Scientist: The starting design is an antibody Fv against a DUF2288 domain-containing protein from Pseudomonadota.

Target: MTNNNKLQPREPEDIRSRLLKERGPIDYLEVQKFFAKGVILVVDAQLDLVDVAEKVHADDTACIEEWINDKLVIRAHDEHAKKWLDNNSRFEAVTMMPWVLVQEINQDNDEKTQ

Starting design: VH: QVQLVQSGAEVKKPGASVKVSCKASGYISTYSSIHWVRQAPGQRLEWMGWIYLNSGATRYSQKFQDRVTITRDTSTTTAYMELSSLRSEDTAVYYCALYYSSPDDDLINIWGQGTMVTVSS VL: DIVMTQSPDSLAVSLGERATINCKSSQSLEYAGLGMNFLAWYQQKPGQPPNLLIYWASERASGVPDRFSGSGSGTDFTLTISSLQAEDVAVYYCHQPVTKRWTFGGGTKVEIK

Co-folded model of the target and the binder:
């Protein structure tokens, strides 16, 4: 039985609260820097960005691997970068070392072409 | 440049406790994790546990979990490691280490200078 | 915990010659199948803390000479010193931070032959 009540202090300093505060827009130049380092993970709109970051923090690699297999979490590649430039894409991001988790900000249901 | 500065050497008797401090000198994020690692003379590096400076969350090595307590003071950006019920085999150098990656820098991995703890009668 | 096994325990190499150190892990160090291997190499000289040489299996840390290189993936990794210098006499450790429960290899002492 794992009991998170051992984590202290929990307000507002627990990991989820921190991730919620740090979630925010990231500009294109920062995305380019992180992409060049190979540390961008593109998170499908079906998933909550903070939920994914929590799993990374918890070392739940089995859960992350399932999402990768389902194409819901993808390590960014050149086709992503080209699309982002062509579309002047904007992003919401959360950092969980070494990864930068991103979701594109848009009103369209185009996430599957990311 | 960020440095981790540890408290000075300690000589202790068996059964006592020791508390080693590790203060970040310079600019670091409270989102950093501090790890504690020890090295007995001539032996390998041995991980003891870590603390997340922001929340105070900890994880301990199974070997040490009954005797080690890792804490922090966010106002001074300092982590502490306390080892109780000392034995002669606890004679070692105790290190703190920071592990952090940032968007503008390569991986940041910084070790304190080490704290020699000697346990003898 | 992930067990890290280094070989050899000690190595004597003539100046200017190649030194090779191997590290094997009990589990893959590739994070979640993403192609990034969380394996680090450290150099430690007497009386000093460990000094980072290589991270992510093959990336050279800032200020580390080109003669140090890392390779490998999954469970098998290698540190190579292409032309040993006198200042390279030290103990070398592999390290996995793939989880927050760090583990280290047993070390390889490198000496001048």
């Amino acid at each position: 039985m794992t009991n998170n009540n051992k984590l202290q202090p929990r307000e507002p300093e627990d990991i989820r609260s921190r991730l919620l505060k740090e979630r925010g827009p990231i500009d294109y130049l920062e995305v380019q820097k992180f992409f060049a380092k190979g540390v961008i993970l593109v998170v499908d709109a079906q998933l909550d960005l903070v939920d994914v970051a929590e799993k990374v923090h918890a070392d739940d690699t089995a859960c992350i691997e399932e999402w990768i297999n389902d194409k819901l979490v993808i390590r960014a590649h050149d086709e992503h970068a080209k699309k982002w430039l062509d579309n002047n894409s904007r992003f919401e991001a959360v950092t969980m070392m070494p990864w930068v988790l991103v979701q594109e900000i848009n009103q369209d249901n185009d996430e599957k072409t990311q | 440049q960020v440095q981790l500065v540890q408290s000075g050497a300690e000589v202790k008797k068996p059964g006592a406790s020791v508390k080693v401090s590790c203060k970040a000198s310079g600019y670091i994020s409270t989102y950093s994790s501090i790890h504690w690692v020890r090295q007995a003379p001539g032996q390998r590096l041995e991980w003891m546990g870590w603390i997340y400076l922001n929340s105070g969350a900890t994880r301990y090595s199974q070997k040490f979990q009954d005797r080690v307590t890792i804490t922090r003071d966010t106002s001074t950006t300092t982590a502490y490691m306390e080892l109780s019920s000392l034995r002669s085999e606890d004679t070692a150098v105790y290190y703190c280490a920071l592990y952090y990656s940032s968007p503008d820098d390569d991986l940041i991995n910084i070790w304190g200078q080490g704290t020699m703890v000697t346990v003898s009668s | 915990d992930i067990v890290m096994t280094q070989s050899p325990d000690s190595l004597a190499v003539s100046l200017g010659e190649r030194a090779t150190i191997n590290c094997k892990s009990s589990q893959s160090l590739e994070y979640a199948g993403l192609g990034m291997n969380f394996l680090a190499w450290y150099q430690q000289k007497p009386g000093q803390p460990p000094n980072l040489l290589i991270y992510w299996a093959s990336e050279r840390a800032s200020g580390v000479p080109d003669r140090f290189s890392g390779s490998g993936s999954g469970t098998d990794f290698t540190l190579t010193i292409s032309s040993l210098q006198a200042e390279d006499v030290a103990v070398y450790y592999c390290h996995q931070p793939v989880t927050k429960r760090w583990t280290f290899g047993g070390g390889t002492k490198v000496e001048i032959k």

How does it sit?

Colleague: All structures and outcomes here are computed rather than measured. Numbering is sequential along each chain; H: and L: mark the binder's heavy and light chains, and unprefixed residues are the target's.

CDR-L1 covers W99 and nearby helical residues T61, I64 and I68, while L:K100 forms a salt bridge with D59. CDR-H3 meets K33, F34, K37 and M97, and the other heavy loops reach I15, R18 and E22.

Scientist: With L:Y31H and L:K100F, would you call the result a stronger or weaker binder?

Colleague: Weaker, by prediction. In the starting design, L:Y31 in CDR-L1 rests against T61 and W99, and L:K100 in CDR-L3 bonds to D59 and the H57 backbone. The variant has no reliable placement, but histidine offers less hydrophobic surface and phenylalanine cannot form a salt bridge, so either could hurt.

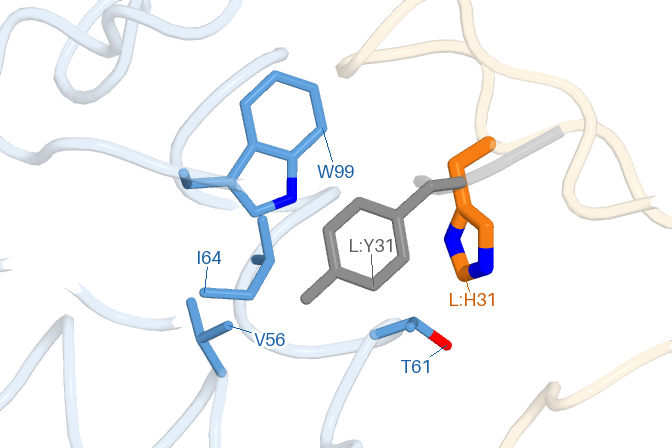
L:Y31H overlaid on the earlier pose, with the old side chain gray, the new one orange, and target V56, T61, I64 and W99 blue. Here and below, any dashes link polar atoms that lie close in one sampled model; the text counts only contacts that most of the models share.

Scientist: Do H:P103Q and L:L34N confer improved recognition of the target?

Colleague: No, predicted recognition worsens. H:P103 in CDR-H3 lies against F34, and L:L34 in CDR-L1 nestles among L41, I68, R75 and W99. The new contacts are uncertain, though polar amides plausibly suit these largely greasy surfaces poorly.

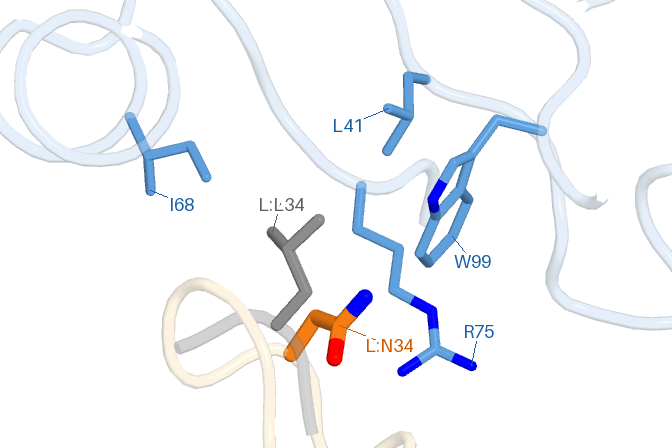
L:L34N overlaid on the earlier pose, beside target L41, I68, R75 and W99.

Scientist: Would you expect H:A57F and L:A32V to destabilise the complex?

Colleague: Yes, it is predicted to be less stable. H:A57 in CDR-H2 has no consistent contact, while L:A32 in CDR-L1 touches I64. Both mutations add bulk, but without a dependable pose, crowding is only a guess.

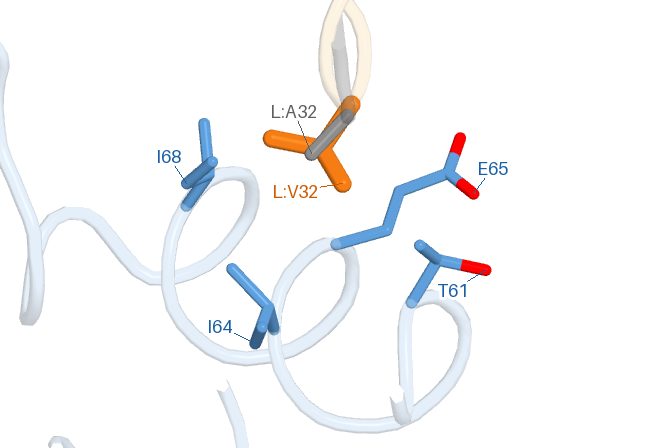
L:A32V with target T61, I64, E65 and I68.

Scientist: Do H:Y100H and L:Y31Q reduce the binder's affinity?

Colleague: Yes, predicted affinity decreases. H:Y100 in CDR-H3 only grazes M97, whereas L:Y31 lies on T61 and W99. The variant's pose is unresolved. Losing L:Y31 again accompanies a setback, suggesting its ring matters, though neither variant isolates it.

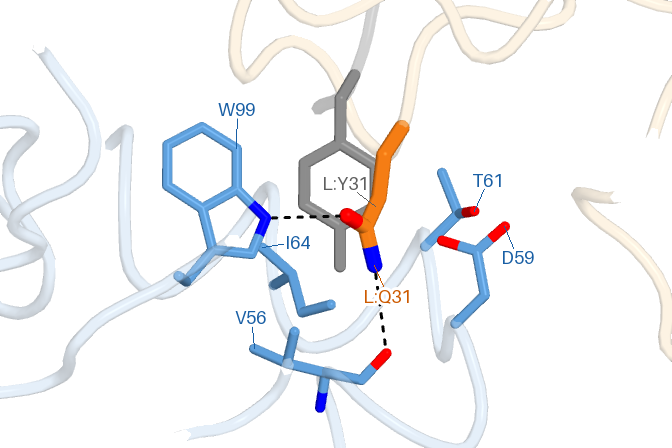
L:Y31Q with target V56, D59, T61, I64 and W99.

Scientist: Do H:Y52H and H:S55R compromise recognition?

Colleague: Yes, modelled recognition is compromised. In CDR-H2, H:Y52 leans on I15 and H:S55 brushes E13 and D14. Arginine might seem suited to those acids, but no trustworthy pose emerges. Reduced packing on I15 or repulsion from R18 could be responsible.

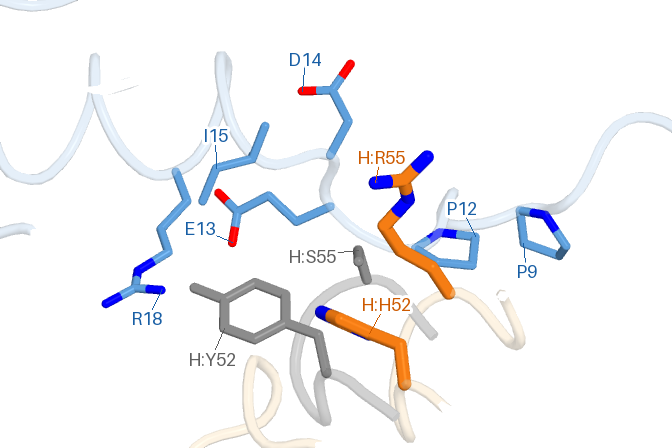
H:S55R and H:Y52H near target E13, D14, I15 and R18.

Scientist: Would H:S33Y and H:Y99L make a stronger or weaker binder?

Colleague: Far stronger, as predicted, and this becomes the running best. H:S33 in CDR-H1 has no stable contact; tyrosine reaches H57 and M96, packing against both and hydrogen-bonding to H57. In CDR-H3, H:Y99L gives up a faint touch on M97.

The pose shifts: H:N54 gains a backbone hydrogen bond to R18, L:K100 bonds to the V56 backbone, and L:A32 meets E65, while L:L34 leaves L41. The new ring and hydroxyl offer a plausible explanation, but the two mutations are not separated.

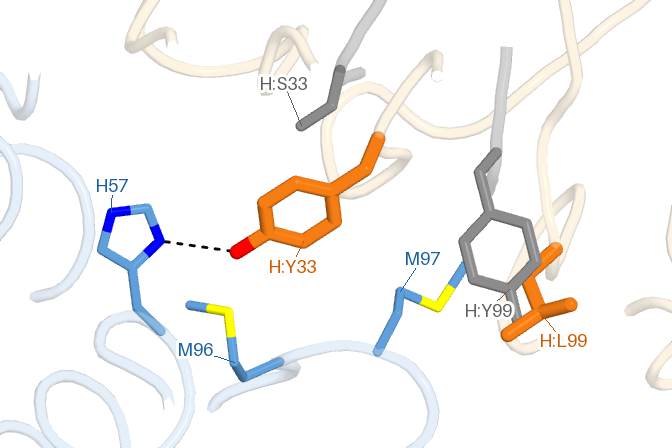
H:S33Y and H:Y99L with target H57, M96 and M97.

Scientist: Does H:A57D confer improved recognition?

Colleague: Yes, predicted recognition improves, and the mutation is kept. In the running best, this alanine touches P12. Aspartate instead contacts target H57 and hydrogen-bonds to it, while H:S55 gains a backbone-to-backbone bond with E13. A short hydrogen-bond acceptor probably suits the histidine, offering something neither alanine nor phenylalanine can.

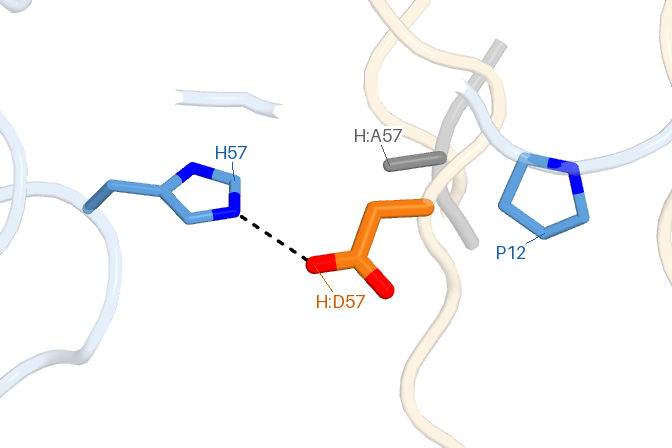
H:A57D with target P12 and H57.

Scientist: Would you expect H:Y33L and L:M36Q to destabilise the complex?

Colleague: Yes, the predicted destabilisation is large. Leucine cannot reproduce the hydrogen bond from H:Y33 to H57, and glutamine puts a polar amide where L:M36, in CDR-L1, lies against R75 and W99. Either could matter; the variant cannot be placed reliably.

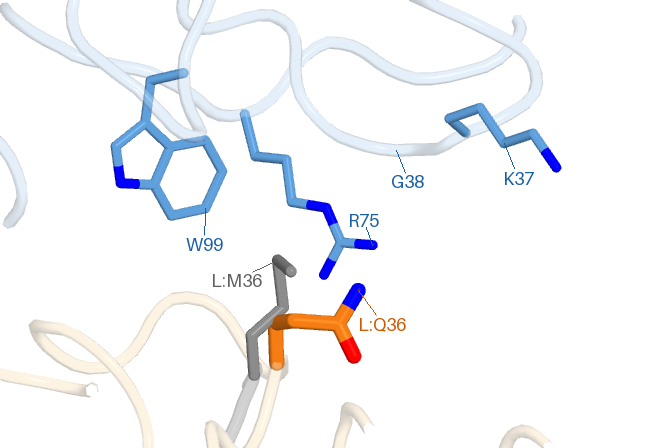
L:M36Q with target K37, G38, R75 and W99.

Scientist: Do H:D106S and L:Y31W reduce affinity?

Colleague: Yes, computed affinity falls. In CDR-H3, H:D106 only skims K37, as does serine. Tryptophan keeps W99 and trades T61 for L41, V56 and I64, and the pose shifts. Its broader packing doesn't explain the decline; the shift, or losing negative charge near K37, might.

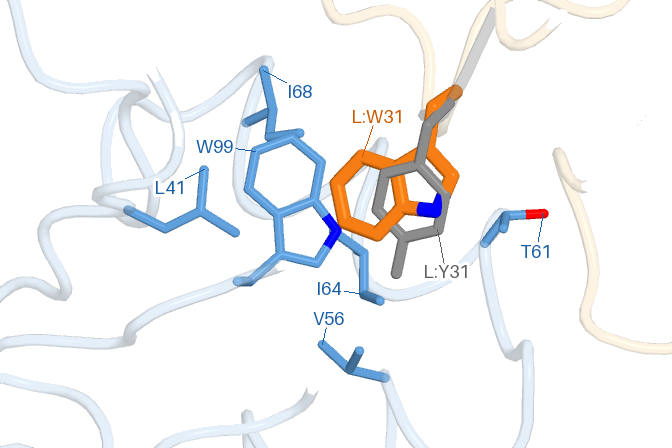
L:Y31W with target L41, V56, T61, I64 and W99.

Scientist: Do H:W50Y and L:A32T compromise recognition?

Colleague: Yes, recognition is predicted to suffer. H:W50 in CDR-H2 presses against H57, which tyrosine scarcely reaches. Threonine keeps I64 and E65 and adds T61, but L:Y31 loses T61. Thinner cover on H57 or competition within CDR-L1 may outweigh a new bond from H:N54 to E22.

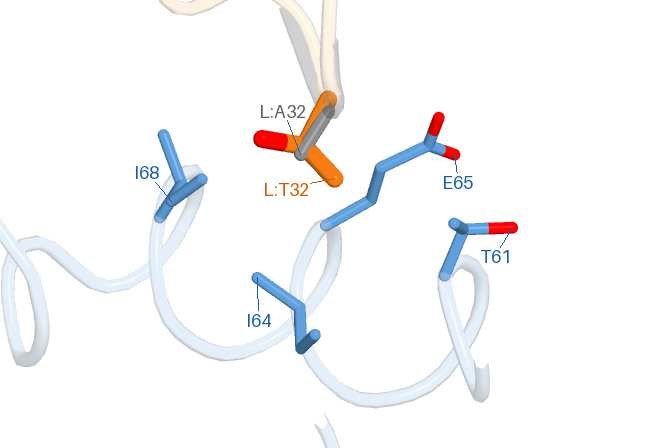
L:A32T with target T61, I64, E65 and I68.

Scientist: With H:N54G and H:S55N, is the binder stronger or weaker?

Colleague: Stronger in the predictions, making this the running best. In CDR-H2, glycine keeps the backbone hydrogen bond to R18 but sheds the other contacts there. The new H:N55 lies against both R18 and E13 and bonds to the E13 backbone, while H:Y31 loses its bond to E22. Glycine may give its larger neighbour room to settle, though their contributions cannot be separated.

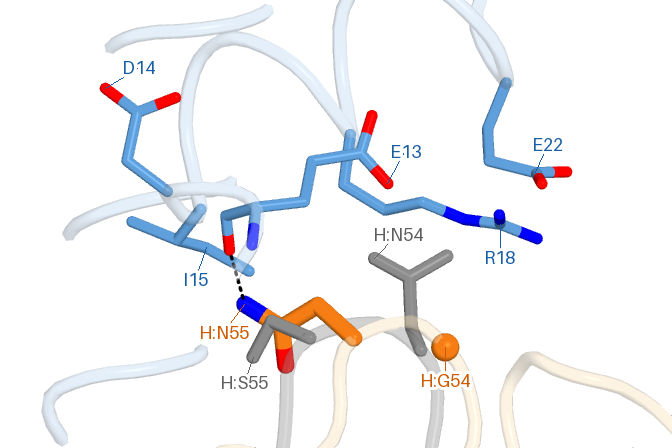
H:S55N and H:N54G with target E13, D14, I15, R18 and E22.

Scientist: Do H:S101L and L:G33N confer improved recognition?

Colleague: No, modelled recognition worsens. Both positions go from little or no contact to clear engagement: leucine in CDR-H3 meets V39 and M97, and asparagine in CDR-L1 hydrogen-bonds to E65. However, H:Y31 loses M97, H:Y100 loses P98, and H:D104 loses its backbone bond to K37. The new contacts may displace more useful ones.

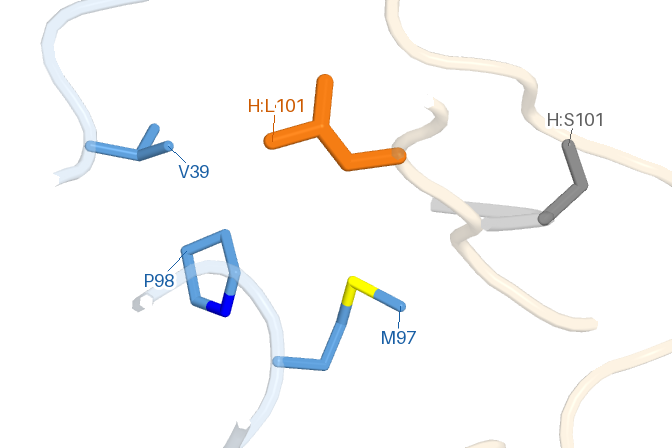
H:S101L near target V39, M97 and P98, with the old binder overlaid on the new pose.

Scientist: Would you expect L:M36I to destabilise the complex?

Colleague: No, predicted stability stays about the same. Isoleucine touches R75 and W99 just as methionine does, suggesting another hydrophobic side chain can serve here. The running best keeps methionine.

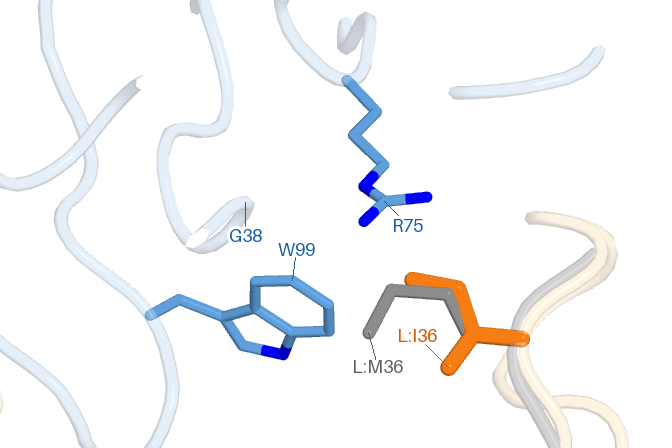
L:M36I with target G38, R75 and W99.

Scientist: Do H:L99Y and H:S101L reduce affinity?

Colleague: No, computed affinity seems steady, and the running best stands. Neither position has a consistent contact beforehand. The restored tyrosine grazes M97, and leucine meets F34, K37, V39 and M97. H:P103 and L:L34 gain packing, but H:Y100 leaves M97 and P98, and H:D104 again loses its K37 bond. Gains and losses may cancel.

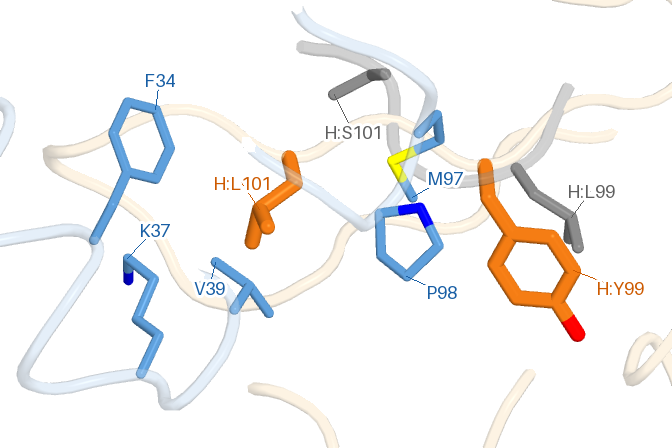
H:S101L and H:L99Y near target F34, K37, V39, M97 and P98, with the old binder overlaid on the new pose.

Scientist: Which design comes out best overall?

Colleague: The one carrying H:S33Y, H:N54G, H:S55N, H:A57D and H:Y99L. It is predicted to bind far better than the start, with a confidently modelled interface.

Final design: VH: QVQLVQSGAEVKKPGASVKVSCKASGYISTYSYIHWVRQAPGQRLEWMGWIYLGNGDTRYSQKFQDRVTITRDTSTTTAYMELSSLRSEDTAVYYCALLYSSPDDDLINIWGQGTMVTVSS VL: DIVMTQSPDSLAVSLGERATINCKSSQSLEYAGLGMNFLAWYQQKPGQPPNLLIYWASERASGVPDRFSGSGSGTDFTLTISSLQAEDVAVYYCHQPVTKRWTFGGGTKVEIK

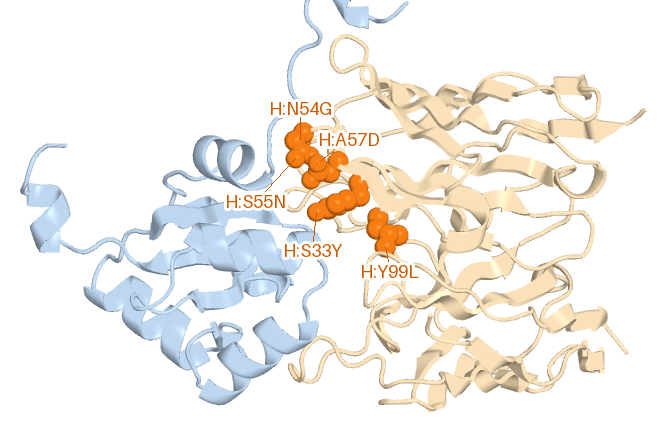
The whole final complex, with the target pale blue, the binder pale orange, and side chains that differ from the start as orange spheres.

Scientist: What does this target want from a binder?

Colleague: The predictions favour surrounding target H57 with aromatic rings and hydrogen-bond partners: H:Y33, H:W50, H:Y52 and H:D57, although only the aspartate's benefit is isolated. Nearby, they favour H:G54 paired with H:N55 against E13 and R18.

Around W99, they favour hydrophobic packing from L:Y31, L:L34 and either L:M36 or its isoleucine replacement, with small L:A32 beside I64. They also favour retaining positive L:K100 at D59, H:P103 on F34, and the CDR-H3 backbone bonds to K37.

The cautions come from paired mutations, so they are tentative: avoid polar replacements around W99, smaller side chains in place of the rings around H57, and extra bulk at L:Y31, L:A32 or L:G33. Added contacts alone do not ensure better predicted binding, especially when neighbours lose theirs.